# Designing a minibinder for a helical patch on an N-acetyltransferase domain

An arginine, the only positively charged residue of the site, stands beside a helical patch of small, aliphatic and acidic side chains. The patch belongs to an N-acetyltransferase domain-containing protein from Actinomycetes, here the target of a 64-residue minibinder. All structures are predictions, and each effect on binding is estimated from how the modelled interface scores, without measurement.

Target sequence: MSDWLARVPLLGSRVHLVPLGPEHAGAWLTGLTADVAEHLSIGPPADRVAALDQVATALTQAGRVPFAQLTPAGEFVGSTSFYDVDEANRSLAVGYTWLVPAAQRSGVNREAKLLLLTRAFDELGAVRVVWHTDERNERSRAAIAALGAVEEGRLRKHRRRRDGSWRTTVQFAMTDEDWPAVRDRLRAGSSS

Starting binder: FKSLGLKFLGPVLYAPLPDSGEYVAIFPVKIRGKPIRLIFLNPDKEIIKKIIPEMEALRKEVDQ

Folding the sequences together gives this model.
């Protein structure tokens, strides 16, 4: 079993990223509202069985490592994943990210990225981490750029959105050469 | 079960559901090439835990 697909907890002072599981389906149902799901490929689940199906889909998707985002007290506040895990090329993507509104702009997302990028670059030896986001998702685009990821291009008509329109995806990347400066900035920001 | 084209796509997903007090076992499978989830829910965890070995026996049968 590759370490790149291992489902290990990543623990911080503001957020715990734990392996996603069916036990999170109730909180998933409550938290994944229409507004939260606006730019996601999945919509708000109608009931617990639909939420269980969404969680199971994440858990069975090849090349994906899904996390539940919890407060240190254990309150579920969202999800995030590694995906497109490509050990041979030492590359992976970060995404499928959502947070309930109460956790947005709370430092949770910043620390979650520190935990994920530390895992990817420092522990796994990634040379490249990728983000894909809908061009309409201005919040996500701004957050990814603020991390220090570099826009590499736009994938025109990349995916069909849930409403049937065609999504242009903005692709960003960060390399192992970028990471030390980003890491230092993320660590300094949490204390300064 | 072979006549349905049943194939198991991964391990069982088992968990307690704290919101309801139920237990779940989810079996990701294909039936006639289409991925589906077999979802078993019950407040009695022993019923759910008995289903798992029966499904594992079925996995062995259809994987041959």
């Amino acid at each position: 079993m590759s370490d790149w697909l291992a489902r290990v907890p990543l623990l911080g002072s503001r957020v715990h990223l734990v392996p996603l599981g069916p036990e999170h389906a109730g909180a998933w149902l409550t938290g994944l509202t229409a507004d939260v799901a606006e730019h996601l490929s999945i919509g708000p689940p109608a009931d617990r069985v639909a939420a269980l199906d969404q969680v199971a889909t994440a858990l069975t998707q090849a090349g994906r490592v899904p996390f539940a985002q919890l407060t240190p007290a254990g309150e579920f506040v969202g999800s995030t994943s590694f995906y497109d895990v490509d050990e041979a090329n030492r590359s992976l993507a970060v995404g499928y990210t959502w947070l309930v509104p109460a956790a947005q702009r709370s430092g949770v997302n910043r620390e979650a990225k520190l935990l994920l990028l530390t895992r990817a670059f420092d522990e796994l030896g990634a040379v490249r981490v990728v983000w894909h986001t809908d061009e309409r998702n201005e919040r996500s685009r701004a957050a990814i750029a603020a991390l220090g990821a570099v826009e590499e291009g736009r994938l025109r008509k990349h995916r069909r959105r849930r409403d049937g329109s065609w999504r242009t995806t903005v692709q960003f990347a960060m390399t192992d050469e970028d990471w030390p400066a980003v890491r230092d900035r993320l660590r300094a920001g949490s204390s300064s | 079960f072979k006549s349905l084209g049943l194939k198991f796509l991964g391990p069982v997903l088992y968990a307690p559901l704290p919101d309801s007090g139920e237990y779940v076992a989810i079996f990701p499978v294909k039936i006639r090439g289409k991925p589906i989830r077999l979802i078993f829910l019950n407040p009695d965890k022993e019923i759910i835990k008995k289903i798992i070995p029966e499904m594992e026996a079925l996995r062995k049968e259809v994987d041959q």

The binder lays three strands against the helices. Its Leu13, Ala15, Leu17, Val24, Ile26 and Leu41 cover a largely nonpolar surface centred on the target's Pro22, Leu52 and Ala56, while its Ser20 and Glu22 engage the target's Arg48. Each candidate is made from the current lead and compared with it.

## Position 37 and its neighbours

The first candidate changes binder Arg37 to Asn, on the third strand, and scores far above the starting design. Arginine forms a salt bridge with target Asp53 and a hydrogen bond to Thr57. Asparagine keeps the Thr57 bond, hydrogen-bonds to both the side chain and backbone of Asp53, and rests against Ala56. Binder Ile39 also gains contact with Asp53. The short amide probably lets the strand sit more snugly on the helix, and this design becomes the current lead.

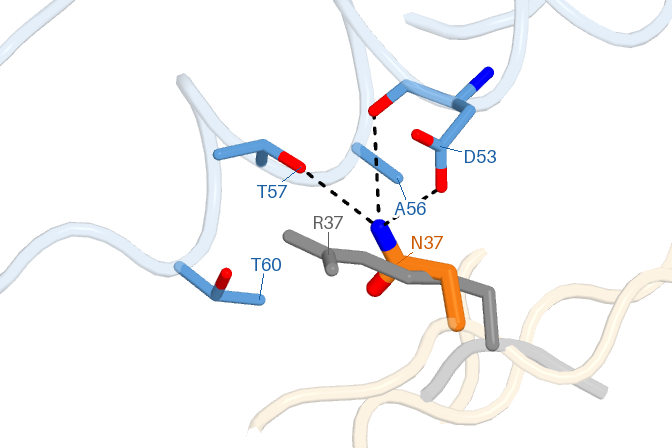
Arg37 to Asn, with the old side chain in gray, the new one in orange, and target Asp53, Ala56, Thr57 and Thr60 in blue. Dashes in these pictures mark polar contacts in a single prediction; the description keeps to bonds found in a majority of the models.

Combining Asn37 to Arg with Ile39 to Arg is expected to reduce affinity sharply. No reliable bound arrangement emerges, so the new contacts are unknown. The pair removes asparagine's hydrogen bonds and puts a long, charged side chain where isoleucine covered target Leu52; either may be costly.

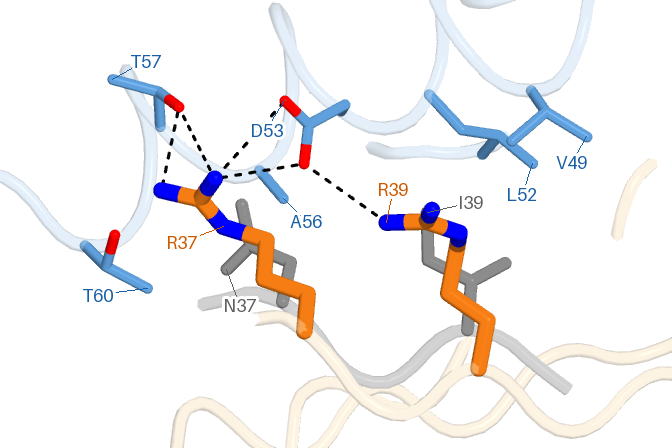
Asn37 to Arg and Ile39 to Arg, with target Leu52, Asp53, Ala56 and Thr57.

Pro28 to Arg together with Asn37 to His scores far below the current lead. In the lead, the second-strand proline lies against target Thr60. Both new side chains are bulkier and may crowd the helix, but the model again cannot place the binder with confidence.

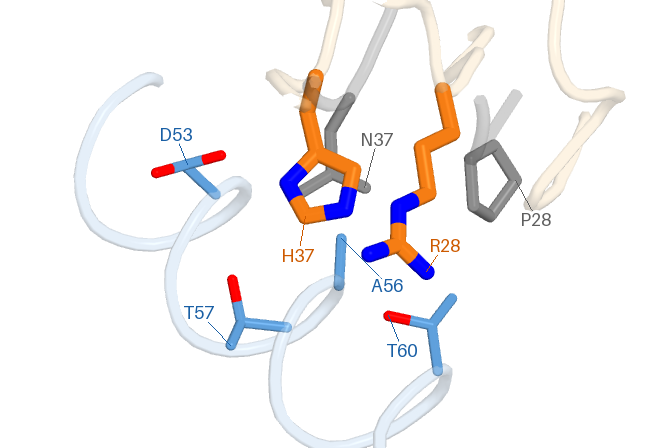
Pro28 to Arg and Asn37 to His, near target Asp53, Ala56, Thr57 and Thr60.

## The strands and loops around Pro22 and Leu52

With Asp19 to His and Ile26 to Leu, predicted affinity falls steeply. The loop histidine settles against target Gly26, which aspartate only grazed. On the second strand, leucine keeps target Leu52 and Ala56 but loses Pro22. Isoleucine's branch near the backbone may help it span both helices, although neither replacement is tested alone.

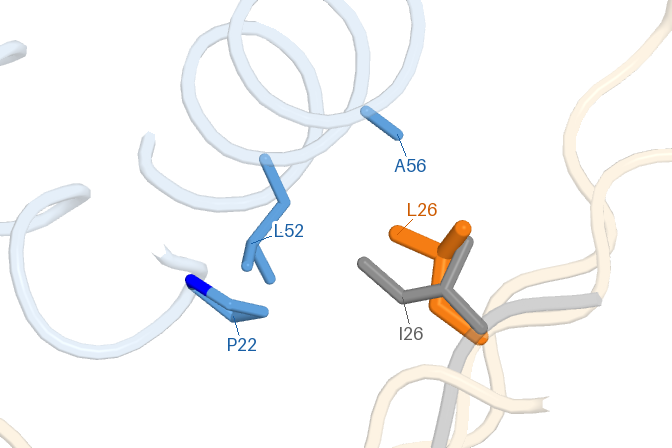
Ile26 to Leu, with target Pro22, Leu52 and Ala56.

Leu41 to Ile, paired with Pro43 to Lys, is expected to enhance affinity. Leucine at 41, on the third strand, leans on target Leu52, whereas isoleucine only brushes Arg48, Val49 and Leu52. Loop position 43 makes no lasting contact in either form, and binder Leu17 loosens from Leu52. The contacts do not explain the gain. Both replacements join Asn37 in the current lead.

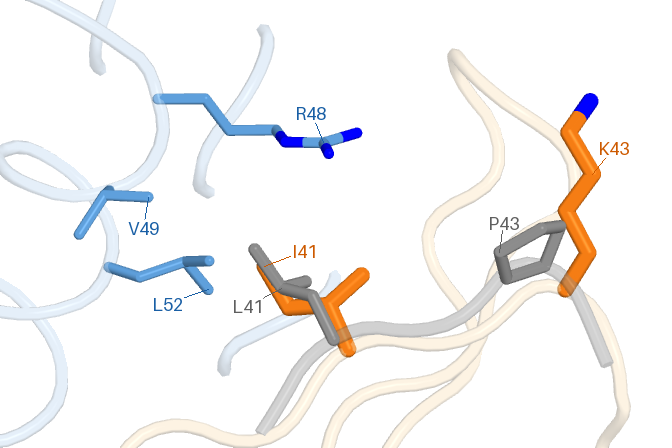
Leu41 to Ile and Pro43 to Lys, with target Arg48, Val49 and Leu52.

The candidate carrying Phe1 to Met and Arg59 to Lys scores about level with the lead. These residues, at the binder's N-terminus and in its helix, stay off the interface before and after. Binder Ile41 sits more firmly against target Arg48 and Leu52, with no evident benefit, and the lead is retained.

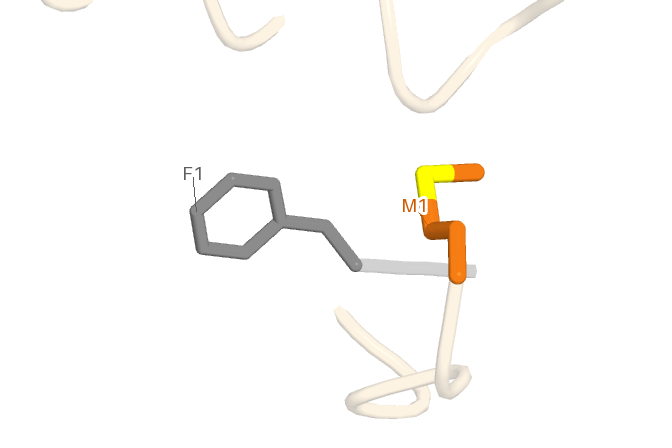
Phe1 to Met, with the old binder laid onto the new pose and no target residue close enough to draw.

Changing Leu17 to Ile and Pro18 to Ser sends the score far below the lead. Leucine, on the first strand, lightly touches target Pro22, Glu23, Arg48 and Leu52, while isoleucine packs against Arg48 alone. Serine gives up proline's contact with Glu23 and may also leave the loop more flexible.

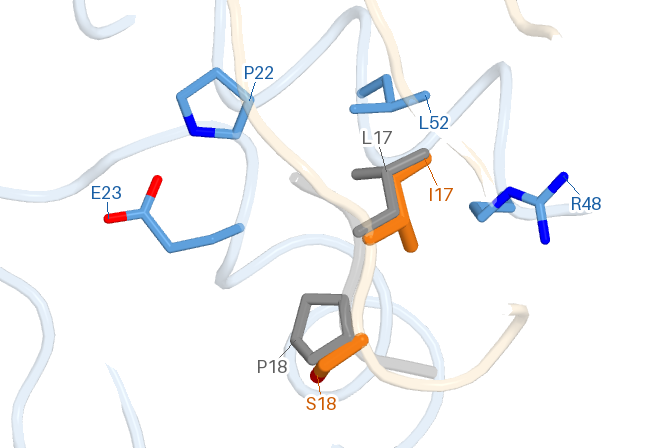
Leu17 to Ile and Pro18 to Ser, beside target Pro22, Glu23, Arg48 and Leu52.

Glu22 to Asp with Ile26 to Leu is expected to reduce affinity greatly. The shorter acid still forms the salt bridge with target Arg48, and binder Ile41 gains contact with Leu52, but Leu26 again misses target Pro22. That recurring gap is a plausible cause, though aspartate's shorter reach could also contribute.

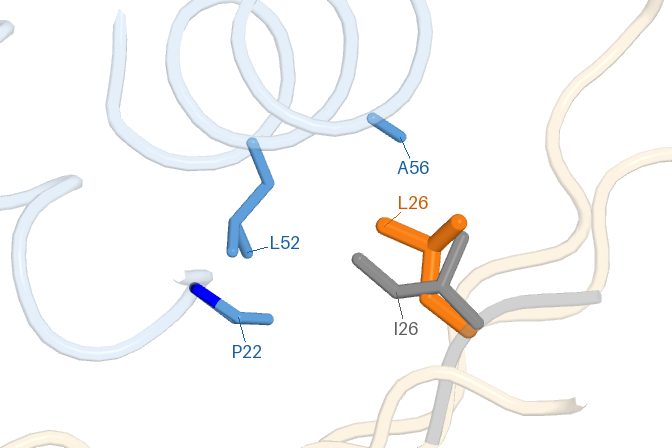
Ile26 to Leu in the Asp22 candidate, with target Pro22, Leu52 and Ala56.

Two first-strand replacements, Leu13 to Ile and Leu17 to Asn, together score far below the lead. Position 13 keeps target Leu59 but trades Ala56 for Pro22, and the polar Asn17 merely skims Arg48. Binder Ala15 loses target Glu23, Ile26 loses Pro22, and Ser20 loses its hydrogen bond to Arg48, which suggests that the whole sheet shifts.

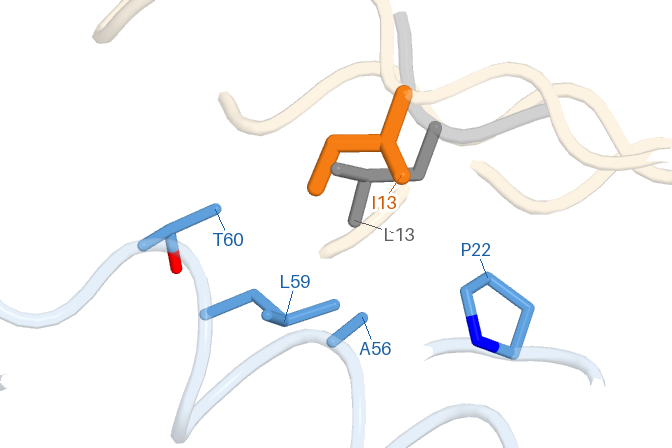
Leu13 to Ile, with target Pro22, Ala56, Leu59 and Thr60.

## Along the helix from Arg48 to Thr60

On its own, binder Ile39 to Leu is expected to reduce affinity. Isoleucine lies across target Leu52 and Asp53. Leucine turns toward Val49 and Leu52, and binder Ile26 loses its own contact with Leu52. The two side chains are isomers, so shape is the likely reason.

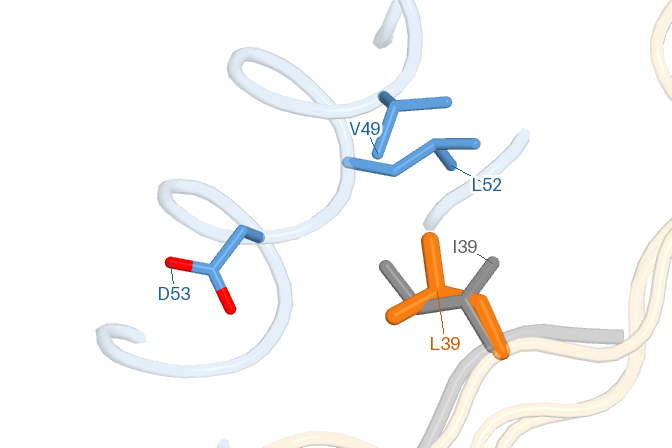
Ile39 to Leu, against target Val49, Leu52 and Asp53.

Ser20 to Asn combined with Asn37 to Arg scores far below the lead. Asn20 preserves the loop's hydrogen bond to target Arg48, and binder Asp19 adds a salt bridge there. Arg37 restores the salt bridge with target Asp53 but lacks the bond to its backbone, and binder Ile39 slips off Asp53. This mirrors the first candidate and points toward position 37, without clearing Asn20. Added salt bridges do not guarantee a higher score.

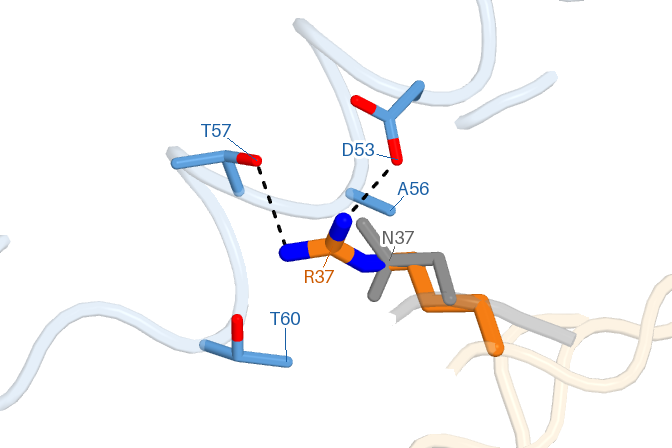
Asn37 to Arg, facing target Asp53, Ala56, Thr57 and Thr60.

Exchanging Leu13 to Phe and Ile26 to Val lowers the predicted affinity. The aromatic ring reaches target Pro22, Leu59 and Thr60 but leaves Ala56. Valine, one carbon shorter than isoleucine, keeps only a faint touch on Ala56. A larger residue at the edge apparently does not make up for thinner packing at the centre.

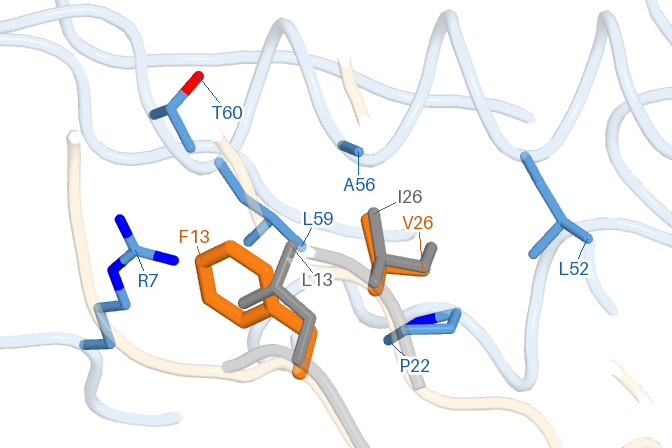
Leu13 to Phe and Ile26 to Val, with target Pro22, Leu52, Ala56, Leu59 and Thr60.

Binder Ser3 to Asp leaves the score essentially unchanged. Neither side chain in this N-terminal loop makes steady contact with the target, so the added charge has no partner there. The replacement is not carried forward.

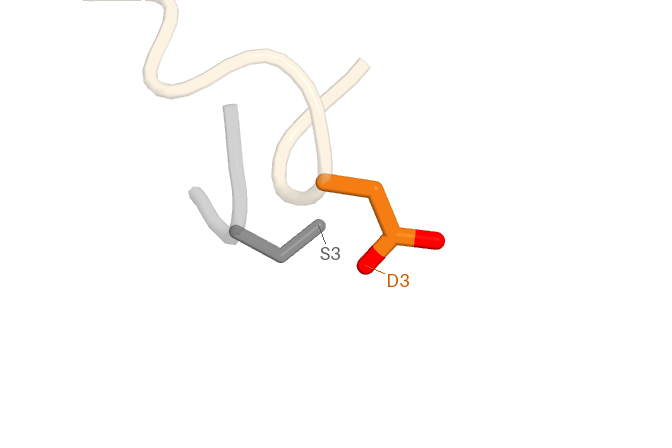
Ser3 to Asp, with no target residue near enough to draw.

For Leu13 to Glu with Ile26 to Tyr, the expected result is a large loss of affinity. Glutamate abandons target Ala56 and Leu59, a nonpolar surface ill suited to a charge. Tyrosine covers Pro22, Ala56, Leu59 and Thr60 but leaves Leu52. Binder Leu17 and Val24 pick up target Pro22 and Ile41 picks up Leu52, while Ala15 loses Glu23. The sheet seems to repack into a less favorable arrangement.

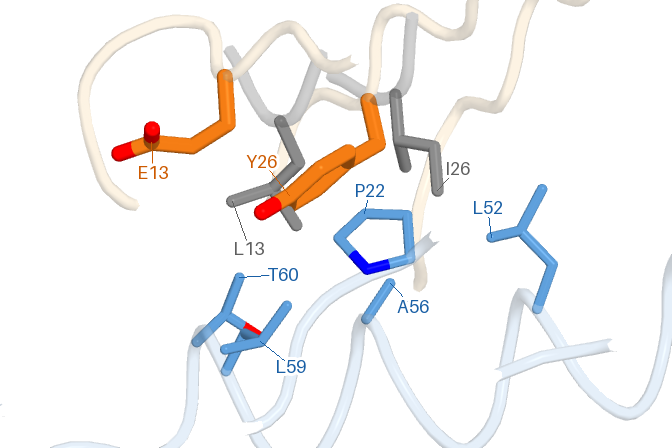
Leu13 to Glu and Ile26 to Tyr, with target Pro22, Leu52, Ala56, Leu59 and Thr60.

## The surroundings of Arg48 and Asp53

Glu22 to Asp alongside Asn37 to Tyr scores far below the lead. Aspartate again keeps the salt bridge with target Arg48. Tyrosine lies along the helix and hydrogen-bonds to Thr57 and Thr60, but makes no such bond to Asp53, and binder Ile39 loses Asp53 too. Like arginine, it may be too large for a close fit, although Asp22 could share the responsibility.

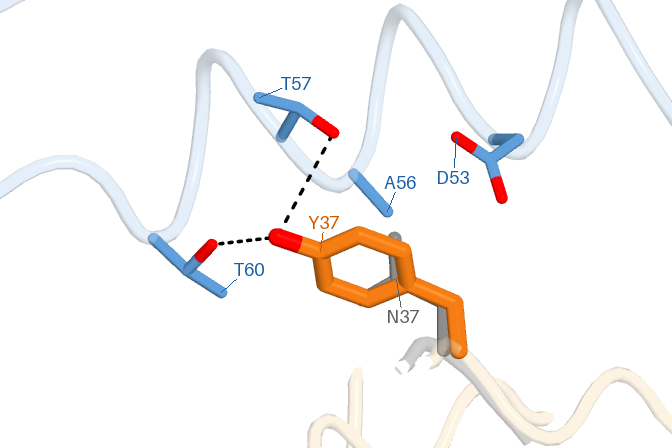
Asn37 to Tyr, over target Asp53, Ala56, Thr57 and Thr60.

The single replacement of binder Glu22 to Pro is expected to reduce affinity severely. The salt bridge with target Arg48 disappears, as does the hydrogen bond from binder Ser20. Binder Ala15 and Pro18 lose target Glu23, though Leu17 gains it. Proline lacks both a charge and a backbone amide hydrogen, so it may distort the strand as well as remove an anchor.

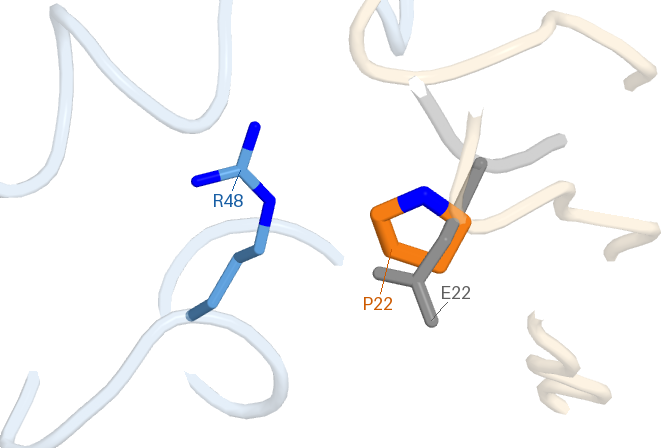
Binder Glu22 to Pro, opposite target Arg48.

Shortening binder Ile39 to Val gives a score below the lead. Valine only just reaches target Leu52 and no longer covers Asp53. Taken with the leucine result, this suggests that the position needs both the length and the branching of isoleucine.

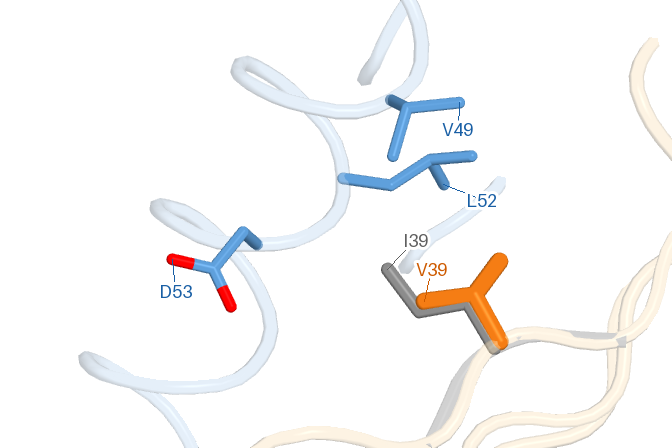
Ile39 to Val, with target Val49, Leu52 and Asp53.

## What the target asks of a binder

The best design overall carries Arg37 to Asn, Leu41 to Ile and Pro43 to Lys. It scores far above the starting binder, and its interface is predicted with confidence.

Final binder: FKSLGLKFLGPVLYAPLPDSGEYVAIFPVKIRGKPINLIFINKDKEIIKKIIPEMEALRKEVDQ

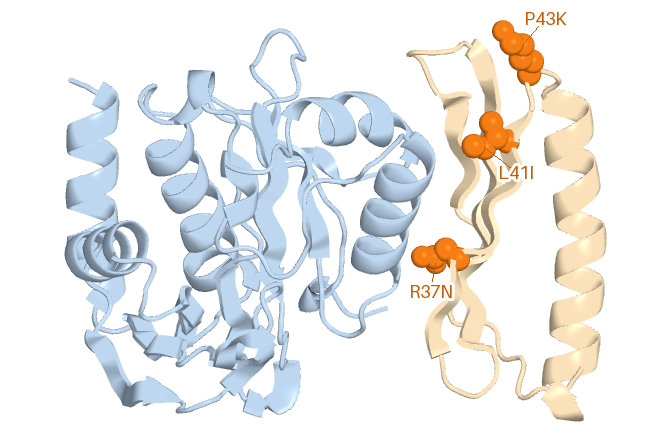
The final complex, with the target in pale blue, the binder in pale orange and the side chains that differ from the start as orange spheres.

The predictions favor a closely fitted aliphatic centre with a polar anchor on either side. One anchor is binder Asn37, a small amide that hydrogen-bonds to target Asp53 and Thr57. The other is binder Glu22, whose salt bridge with target Arg48 is supported by a hydrogen bond from Ser20.

Between them, the models prefer isoleucine at binder position 39, over target Leu52 and Asp53. They also appear to prefer it at 26, spanning target Pro22, Leu52 and Ala56, and to prefer leucine at 13, against Ala56 and Leu59, although those positions change only in pairs. Binder Ala15, Pro18, Val24 and Pro28 complete the packing. Ile41 and Lys43 are favored as a pair, while the replacements tried at 1, 3 and 59 make little difference.

The predictions argue against bulky residues at 37, proline at 22, and charges on the nonpolar patch. Even seemingly conservative exchanges among isoleucine, leucine and valine call for care where they cover the centre of the site.